Researcher: The target is the medium/long-chain acyl-CoA thioesterase YigI.

Target sequence: MDQKTLEHLPPIHHHLGGHNIYWNDKNTELTIHYTALESFTNPRGTVEGGMICAMLDDVMGLFAFLANDSKPATTINLTMDFLRPCAVGEVLTKCRFIKQGKTVLNLESEAWQNNKMIARSTANFLVLD

Starting minibinder sequence: MSKRELYEEFKAIAEDFKAKAASLSIADQTVYQDKLINLFVQVTGSIEENESFSSGFSDVQAKNGGDPELLKEVVSKALAIAEKNQ

In silico complex, binder last:
């Protein structure tokens, strides 16, 4: 990811704690790290599920753009499986295609913390124009 | 860009961060973190050192409320490492 692309990331990306964006060697999987803050927690002290959902929507949105010839795309639907509590601290997310259609992109993403999967998502994105 | 040019850009951003650290929101700190780690990995050629730098920054945010003096220490250590690798 070049420096100028990083400078044009939407404000929501950094508000979620997003940083450290990179591809795997085959350019099929995008990774983004997030720093989950104490302010993201519910009364039990775990990170609110909606915040993890926002992180996964963010990584999938960037992936949809970068991996589909920079064509803008928007979320149609998104489903979440919350597998483990998320603690304050670093959250690693990954995104890849399930299916790259012409009009609809079917994506999957995962969130990891301490080498354990804490959530996963599937989503459909509509390619715009 | 040469490693020298990458180092000079990293240094410029690192010094700008240190000058502004006391006034930055957590989100603005993360903007600097993102920019710095992108350059740091290119200067050092080390994913391991870059993850140590990034996680050190994130730990201060998560555990110490993004204390600007602690963040300056994290960035200063990264700057010293980057200088040795340029």
């Amino acid at each position: 990811m070049d420096q100028k692309t990083l400078e044009h990331l939407p404000p929501i990306h950094h508000h979620l704690g997003g940083h450290n964006i990179y591809w795997n060697d085959k350019n099929t999987e995008l990774t983004i790290h997030y720093t989950a803050l104490e302010s993201f927690t519910n009364p039990r002290g775990t990170v609110e599920g909606g915040m993890i959902c926002a992180m996964l929507d963010d990584v999938m949105g960037l992936f949809a753009f970068l991996a589909n010839d920079s064509k803008p795309a928007t979320t149609i639907n998104l489903t979440m499986d919350f597998l483990r509590p998320c603690a304050v601290g670093e959250v690693l997310t990954k995104c890849r295609f399930i299916k790259q259609g012409k009009t609809v992109l079917n994506l999957e993403s995962e969130a990891w913390q301490n080498n354990k999967m804490i959530a996963r998502s599937t989503a459909n994105f509509l390619v715009l124009d | 860009m040469s490693k020298r040019e990458l180092y000079e850009e990293f240094k410029a951003i690192a010094e700008d961060f240190k000058a502004k650290a006391a006034s930055l929101s957590i989100a603005d700190q993360t903007v600097y973190q993102d920019k710095l780690i992108n350059l740091f990995v290119q200067v050092t050629g080390s994913i391991e050192e870059n993850e140590s730098f990034s996680s050190g920054f994130s730990d201060v945010q998560a555990k110490n409320g993004g204390d600007p003096e602690l963040l300056k220490e994290v960035v200063s250590k990264a700057l010293a490492i980057a200088e040795k690798n340029q």

Modeller: All structures and binding effects here are model predictions, so experiments might show something different.

Researcher: Is this binder improved by changing its Asp34 to Leu?

Modeller: It appears not; predicted binding worsens greatly. Asp34, on the binder's second helix, hydrogen-bonds to the target's His14 and the backbone of Asn20, and rests against His19. Leucine cannot make those bonds, which probably explains why the mutant has no reliable bound position.

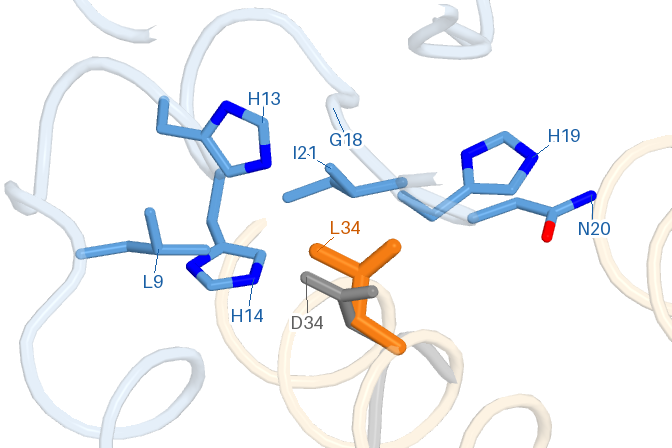
Asp34 to Leu overlaid on the earlier pose near target His14, His19 and Asn20, with the old side chain gray, the new one orange and target residues blue. Each close-up shows one of several predicted models, with close polar atoms joined by dashes; only those that persist from model to model count as bonds in the text.

Researcher: Do Ala27 to Tyr and Ser58 to Leu together weaken the interaction?

Modeller: Yes, the predicted interaction is far weaker, and the binder cannot be placed with confidence. Ala27 in the second helix lies against target His15, while Ser58 in the third hydrogen-bonds to target Thr35. Both replacements add bulk and one removes a bonding hydroxyl, so either could be responsible.

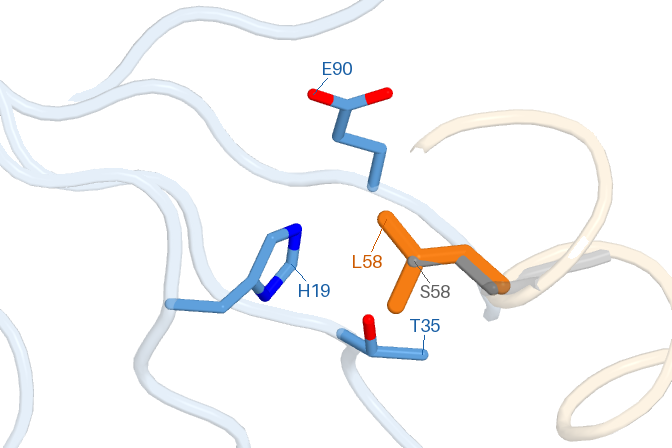
Ser58 to Leu overlaid on the earlier pose, with target His19, Thr35 and Glu90.

Researcher: Summarise the binding consequence of Lys35 to Arg.

Modeller: Predicted binding is essentially unaltered, so the starting design remains the running best. The second-helix lysine leans on target Gln3, and arginine only grazes Gln3 and Leu6. Both are long and positively charged, and this contact seems to matter little.

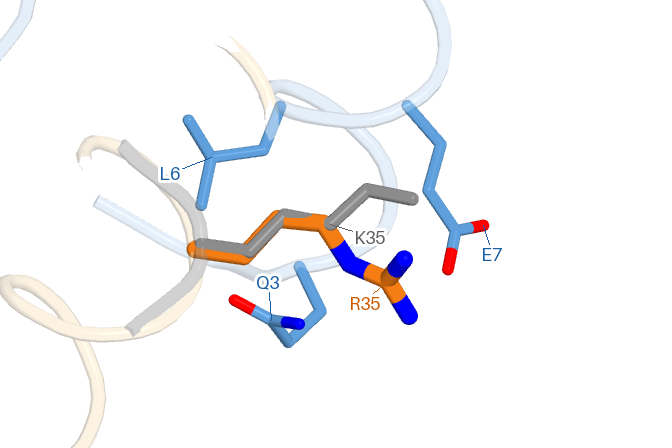
Lys35 to Arg, with target Gln3, Leu6 and Glu7.

Researcher: Relative to the running best, is the Thr30 to Asn mutant a tighter or a looser binder?

Modeller: Looser, by prediction. Thr30, in the second helix, fits against the target's His14 and Gly17. Asparagine trades its methyl and hydroxyl for an amide, which may fit less well in this design, but the mutant's pose is too uncertain to tell.

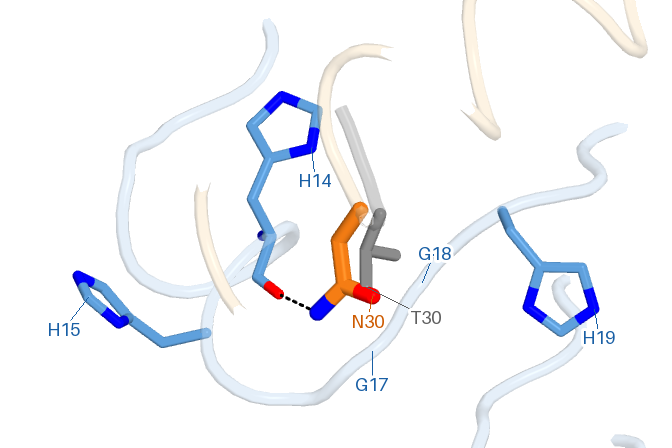
Thr30 to Asn, with target His14, Gly17 and Gly18.

Researcher: Could Ala27 to Pro give the binder a tighter hold on the target?

Modeller: Yes, a tighter hold is predicted, and this mutant becomes the running best. Both residues sit against target His15, so the contacts alone do not explain the gain. Proline is often comfortable near the start of a helix, and its ring may stiffen the backbone there or meet the histidine more snugly.

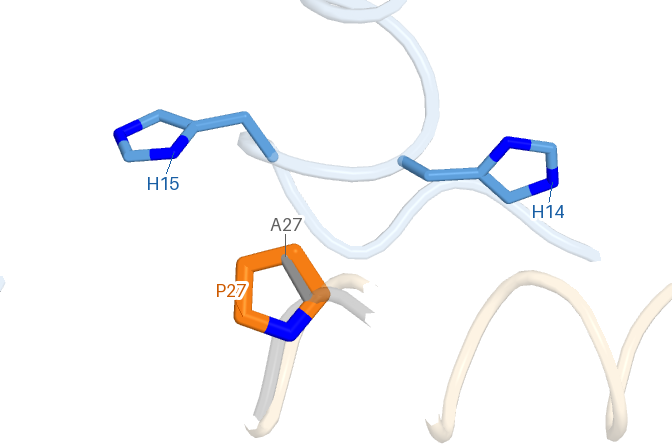
Ala27 to Pro, with target His14 and His15.

Researcher: Is this binder improved by Asn50 to Gln?

Modeller: It appears not; computed binding worsens. Asn50, on the third helix, only brushes target Asn20, whereas the longer glutamine hydrogen-bonds to it. The binder's Asp34 also gains a bond to target His13. The contacts leave the decline unexplained, and show that added hydrogen bonds need not mean a better design.

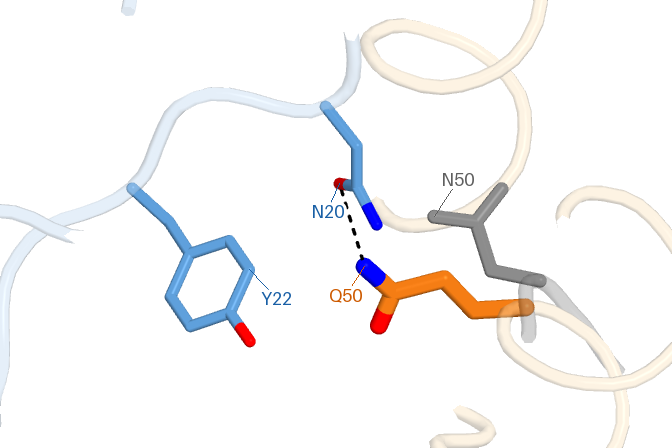
Asn50 to Gln, with target Asn20 and Tyr22.

Researcher: Do Glu9 to Asp, Leu39 to Thr and Ser58 to Ala weaken the interaction?

Modeller: Yes, they are predicted to weaken it. The binder's Glu9, in the first helix, loses a faint touch on target Gln3, and position 39 in the second makes no lasting contact either way. In the running best, Ser58 hydrogen-bonds to the target's His19, Thr35 and Glu90. Alanine stays against the latter two but cannot bond. The missing hydroxyl is a plausible cause, though it is not tested alone.

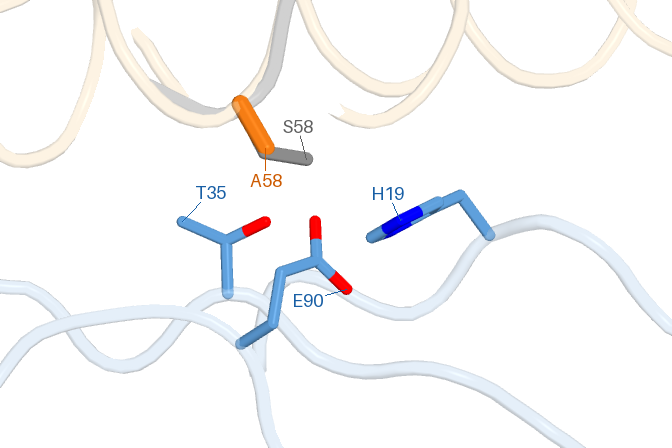
Ser58 to Ala, with target His19, Thr35 and Glu90.

Researcher: Summarise the binding consequence of Thr30 to Asn, Ile37 to Glu and Gln61 to Leu together.

Modeller: Binding is predicted to be enhanced, and all three carry into the new running best. Asn30 keeps threonine's contacts and adds hydrogen bonds to target His14 and the Gly18 backbone. Further along the second helix, Ile37 only rested on target Asn20, while Glu37 bonds to that residue's backbone and to His19. Third-helix Leu61, like the glutamine before it, skims target Thr35 and Leu37. Meanwhile the binder's Asp34 gives up its bonds to His14 and Asn20 for one to His13.

Researcher: How does that square with the earlier Asn30 mutant?

Modeller: Its surroundings differ, now including Pro27 and Glu37. Polar side chains may work as a network along the target's histidines and exposed backbone, but no single replacement can take the credit.

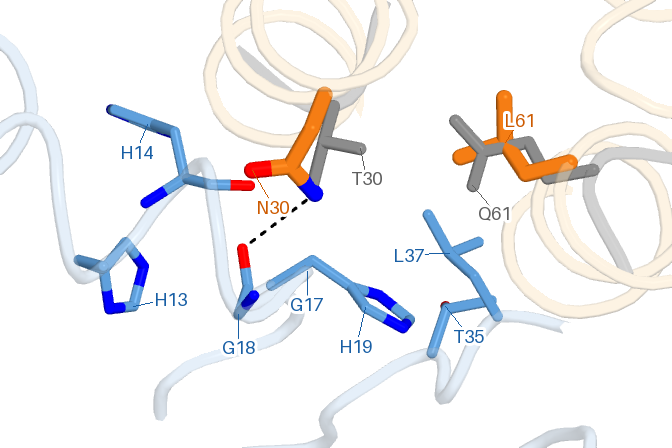
Thr30 to Asn and Gln61 to Leu, with target His14, Gly18, Thr35 and Leu37.

Researcher: Relative to the running best, is the mutant with Asn30 to Phe and Glu37 to Thr tighter or looser?

Modeller: Looser, in the model. Phenylalanine covers target His14 and Gly17 and reaches Thr35 and Leu37, but forfeits asparagine's hydrogen bonds. The short threonine loses glutamate's bonds and hardly reaches target Asn20. The binder's Asp34 switches back from His13 to His14, while its Asn38 and Ser58 ease away from target Leu6 and Glu90. The wider nonpolar contact apparently fails to make up for these losses.

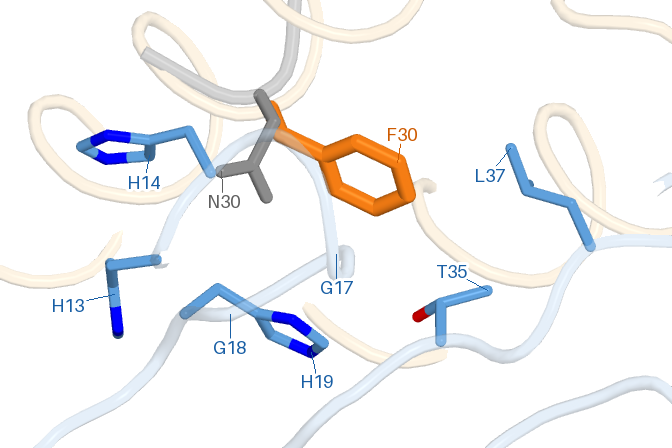
Asn30 to Phe, with target His14, Gly17, Thr35 and Leu37.

Researcher: Could Val31 to Thr give the binder a tighter hold?

Modeller: No, the modelled hold is looser. Both side chains lie against target His14 from the second helix and have nearly the same shape. Threonine swaps a methyl for a hydroxyl that gains no hydrogen bond to the target, suggesting that this spot prefers a nonpolar surface.

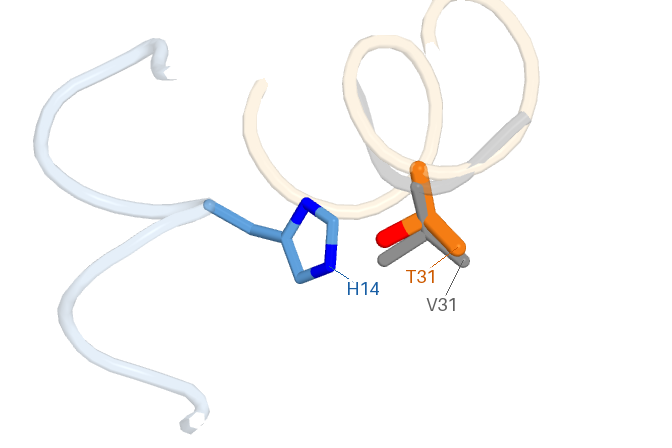
Val31 to Thr, with target His14.

Researcher: Is this binder improved by Asp34 to Tyr with Leu39 to Pro?

Modeller: It appears not; predicted binding worsens sharply, and no dependable pose emerges. Asp34 bonds to target His13 and nestles against His14 and His19, where tyrosine may be too large. Leu39 only grazes target Gln3, but a proline this far into the second helix could disrupt it. Either might do the damage.

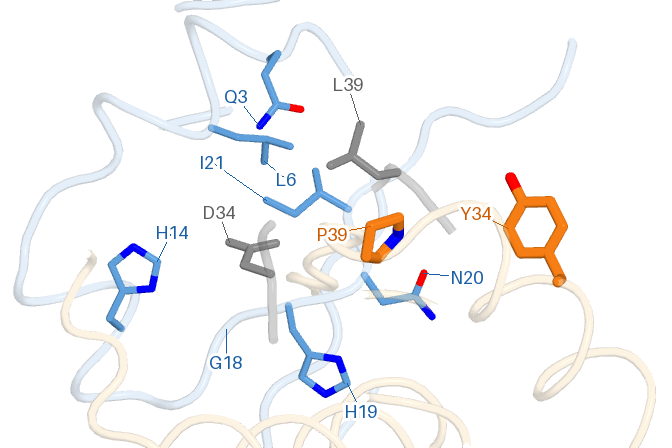
Asp34 to Tyr and Leu39 to Pro overlaid on the earlier pose, with target Gln3, His14 and His19.

Researcher: Does Pro27 to Ala weaken the interaction?

Modeller: Yes, the computed interaction weakens, so proline stays. Its ring rests on target His15, whereas alanine now only brushes His14 and His15. Proline is thus preferred both before and after the neighbouring replacements, which supports a contribution of its own.

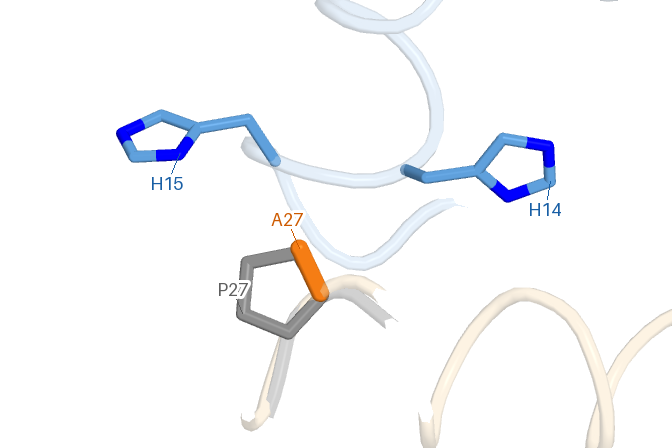
Pro27 to Ala, with target His14 and His15.

Researcher: Summarise the binding consequence of Lys18 to Leu with Asp34 to Asn.

Modeller: Enhanced binding is predicted, and both join the running best. The binder's position 18, on the first helix, has no persistent target contact before or after. Asn34 keeps the bond to target His13 and the contact with His19, and adds a bond to the Gly18 backbone. It no longer leans on His14, which the binder's Pro27 now meets. Unlike aspartate, asparagine can donate a hydrogen bond to a backbone carbonyl, which may be the advantage, although an indirect effect of Leu18 cannot be excluded.

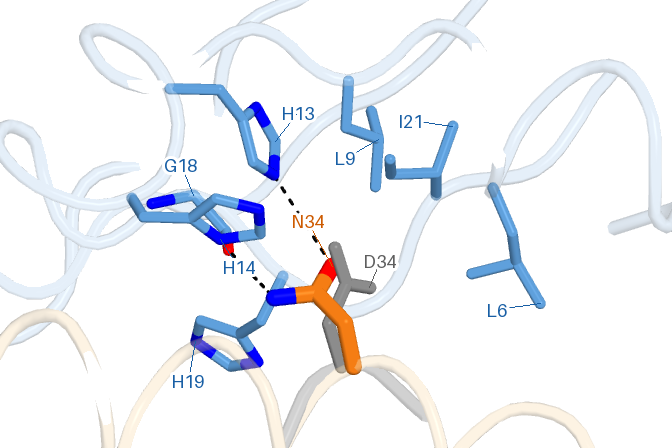
Asp34 to Asn, with target His13, Gly18 and His19.

Researcher: Relative to the running best, is the Ala62 to Tyr mutant tighter or looser?

Modeller: Tighter, by prediction, making it the new running best. From the third helix, alanine only just reaches the target's Thr35, Ala36, Leu37, Val88 and Gly89. Tyrosine settles against Thr35, Val88 and Gly89. Its broad ring probably fills space that the methyl group left open.

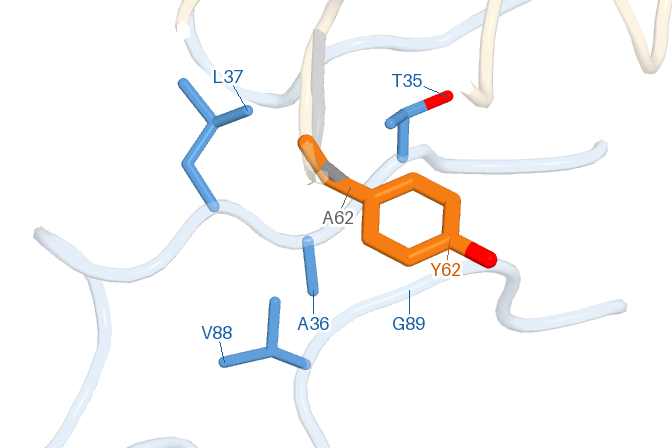
Ala62 to Tyr, with target Thr35, Val88 and Gly89.

Researcher: Could Glu8 to Leu, Asn50 to Gln and Glu73 to Ala give the binder a tighter hold?

Modeller: No, the predicted hold stays similar, and none is kept. The binder's positions 8 and 73, on the first and fourth helices, make no sustained target contact with either residue. Gln50 again turns a light touch on target Asn20 into a hydrogen bond, again with no evident benefit.

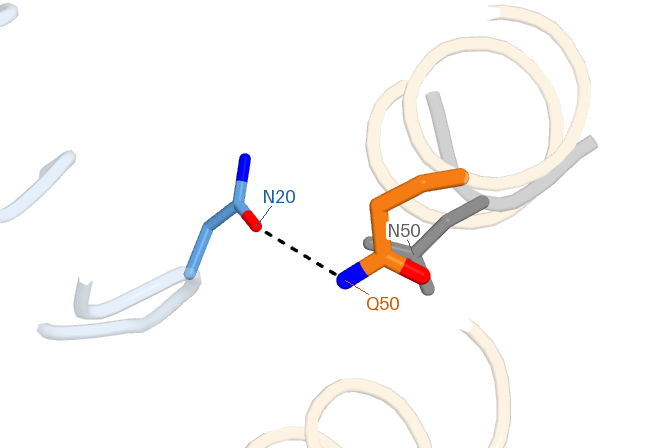
Asn50 to Gln, with target Asn20.

Researcher: Is this binder improved by Glu49 to Leu?

Modeller: It appears not; predicted binding hardly changes, and the running best stands. Neither side chain engages the target from this third-helix position, which is probably why removing the charge matters so little.

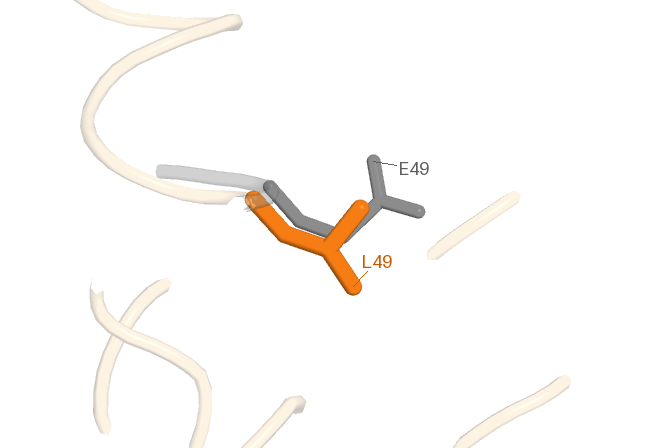
Glu49 to Leu, with no target residue close enough to be drawn.

Researcher: Does Asn30 to Leu weaken the interaction?

Modeller: Yes, it is predicted to weaken it greatly, leaving no trustworthy pose. Leucine is close to asparagine in size but cannot bond to target His14 or the Gly18 backbone. The surrounding interface seems to have come to depend on that amide.

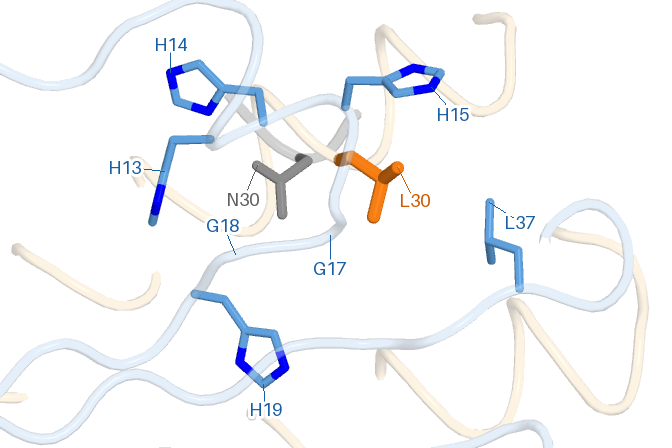
Asn30 to Leu, with target His14, Gly17 and Gly18.

Researcher: Which design is best overall?

Modeller: The one carrying Lys18 to Leu, Ala27 to Pro, Thr30 to Asn, Asp34 to Asn, Ile37 to Glu, Gln61 to Leu and Ala62 to Tyr. It is predicted to bind far better than the start, with a confidently modelled interface.

Final sequence: MSKRELYEEFKAIAEDFLAKAASLSIPDQNVYQNKLENLFVQVTGSIEENESFSSGFSDVLYKNGGDPELLKEVVSKALAIAEKNQ

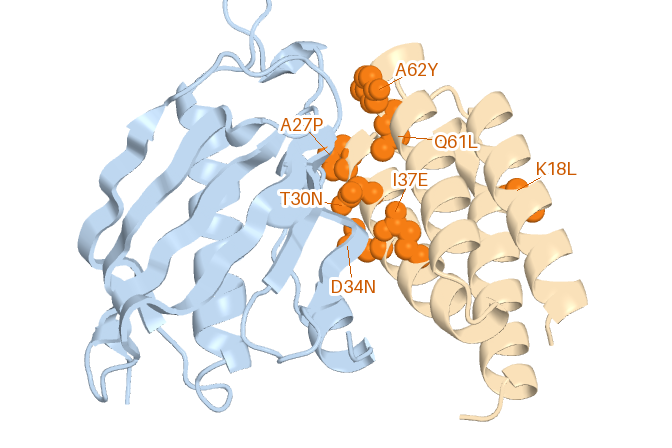
The final complex, with the target pale blue, the binder pale orange and side chains that differ from the start as orange spheres.

Researcher: What does this target want from a binder?

Modeller: The predictions favor a helix offering hydrogen bonds to the target's stretch from His13 to Asn20. In the binder, that means compact amides at positions 30 and 34, alongside Glu37 and Gln33, with Asn30 favored only in the right surroundings. Nonpolar residues flank them: Ile26 on target Leu37, Pro27 on His15 and Val31 on His14. The binder's Asn38 meets the target's Met1 backbone and Leu6.

On the third helix, they favor small hydroxyls, with Ser54 bonding to target His19 and Ser58 to His19, Thr35 and Glu90. Beyond these, an aromatic ring at binder position 62 covers target Thr35, Val88 and Gly89.

They argue against leucine at binder positions 30 or 34 and threonine at 31. Less certainly, since these come in combinations, they disfavor aromatic rings at 27, 30 or 34, threonine at 37, losing the Ser58 hydroxyl and proline within the second helix.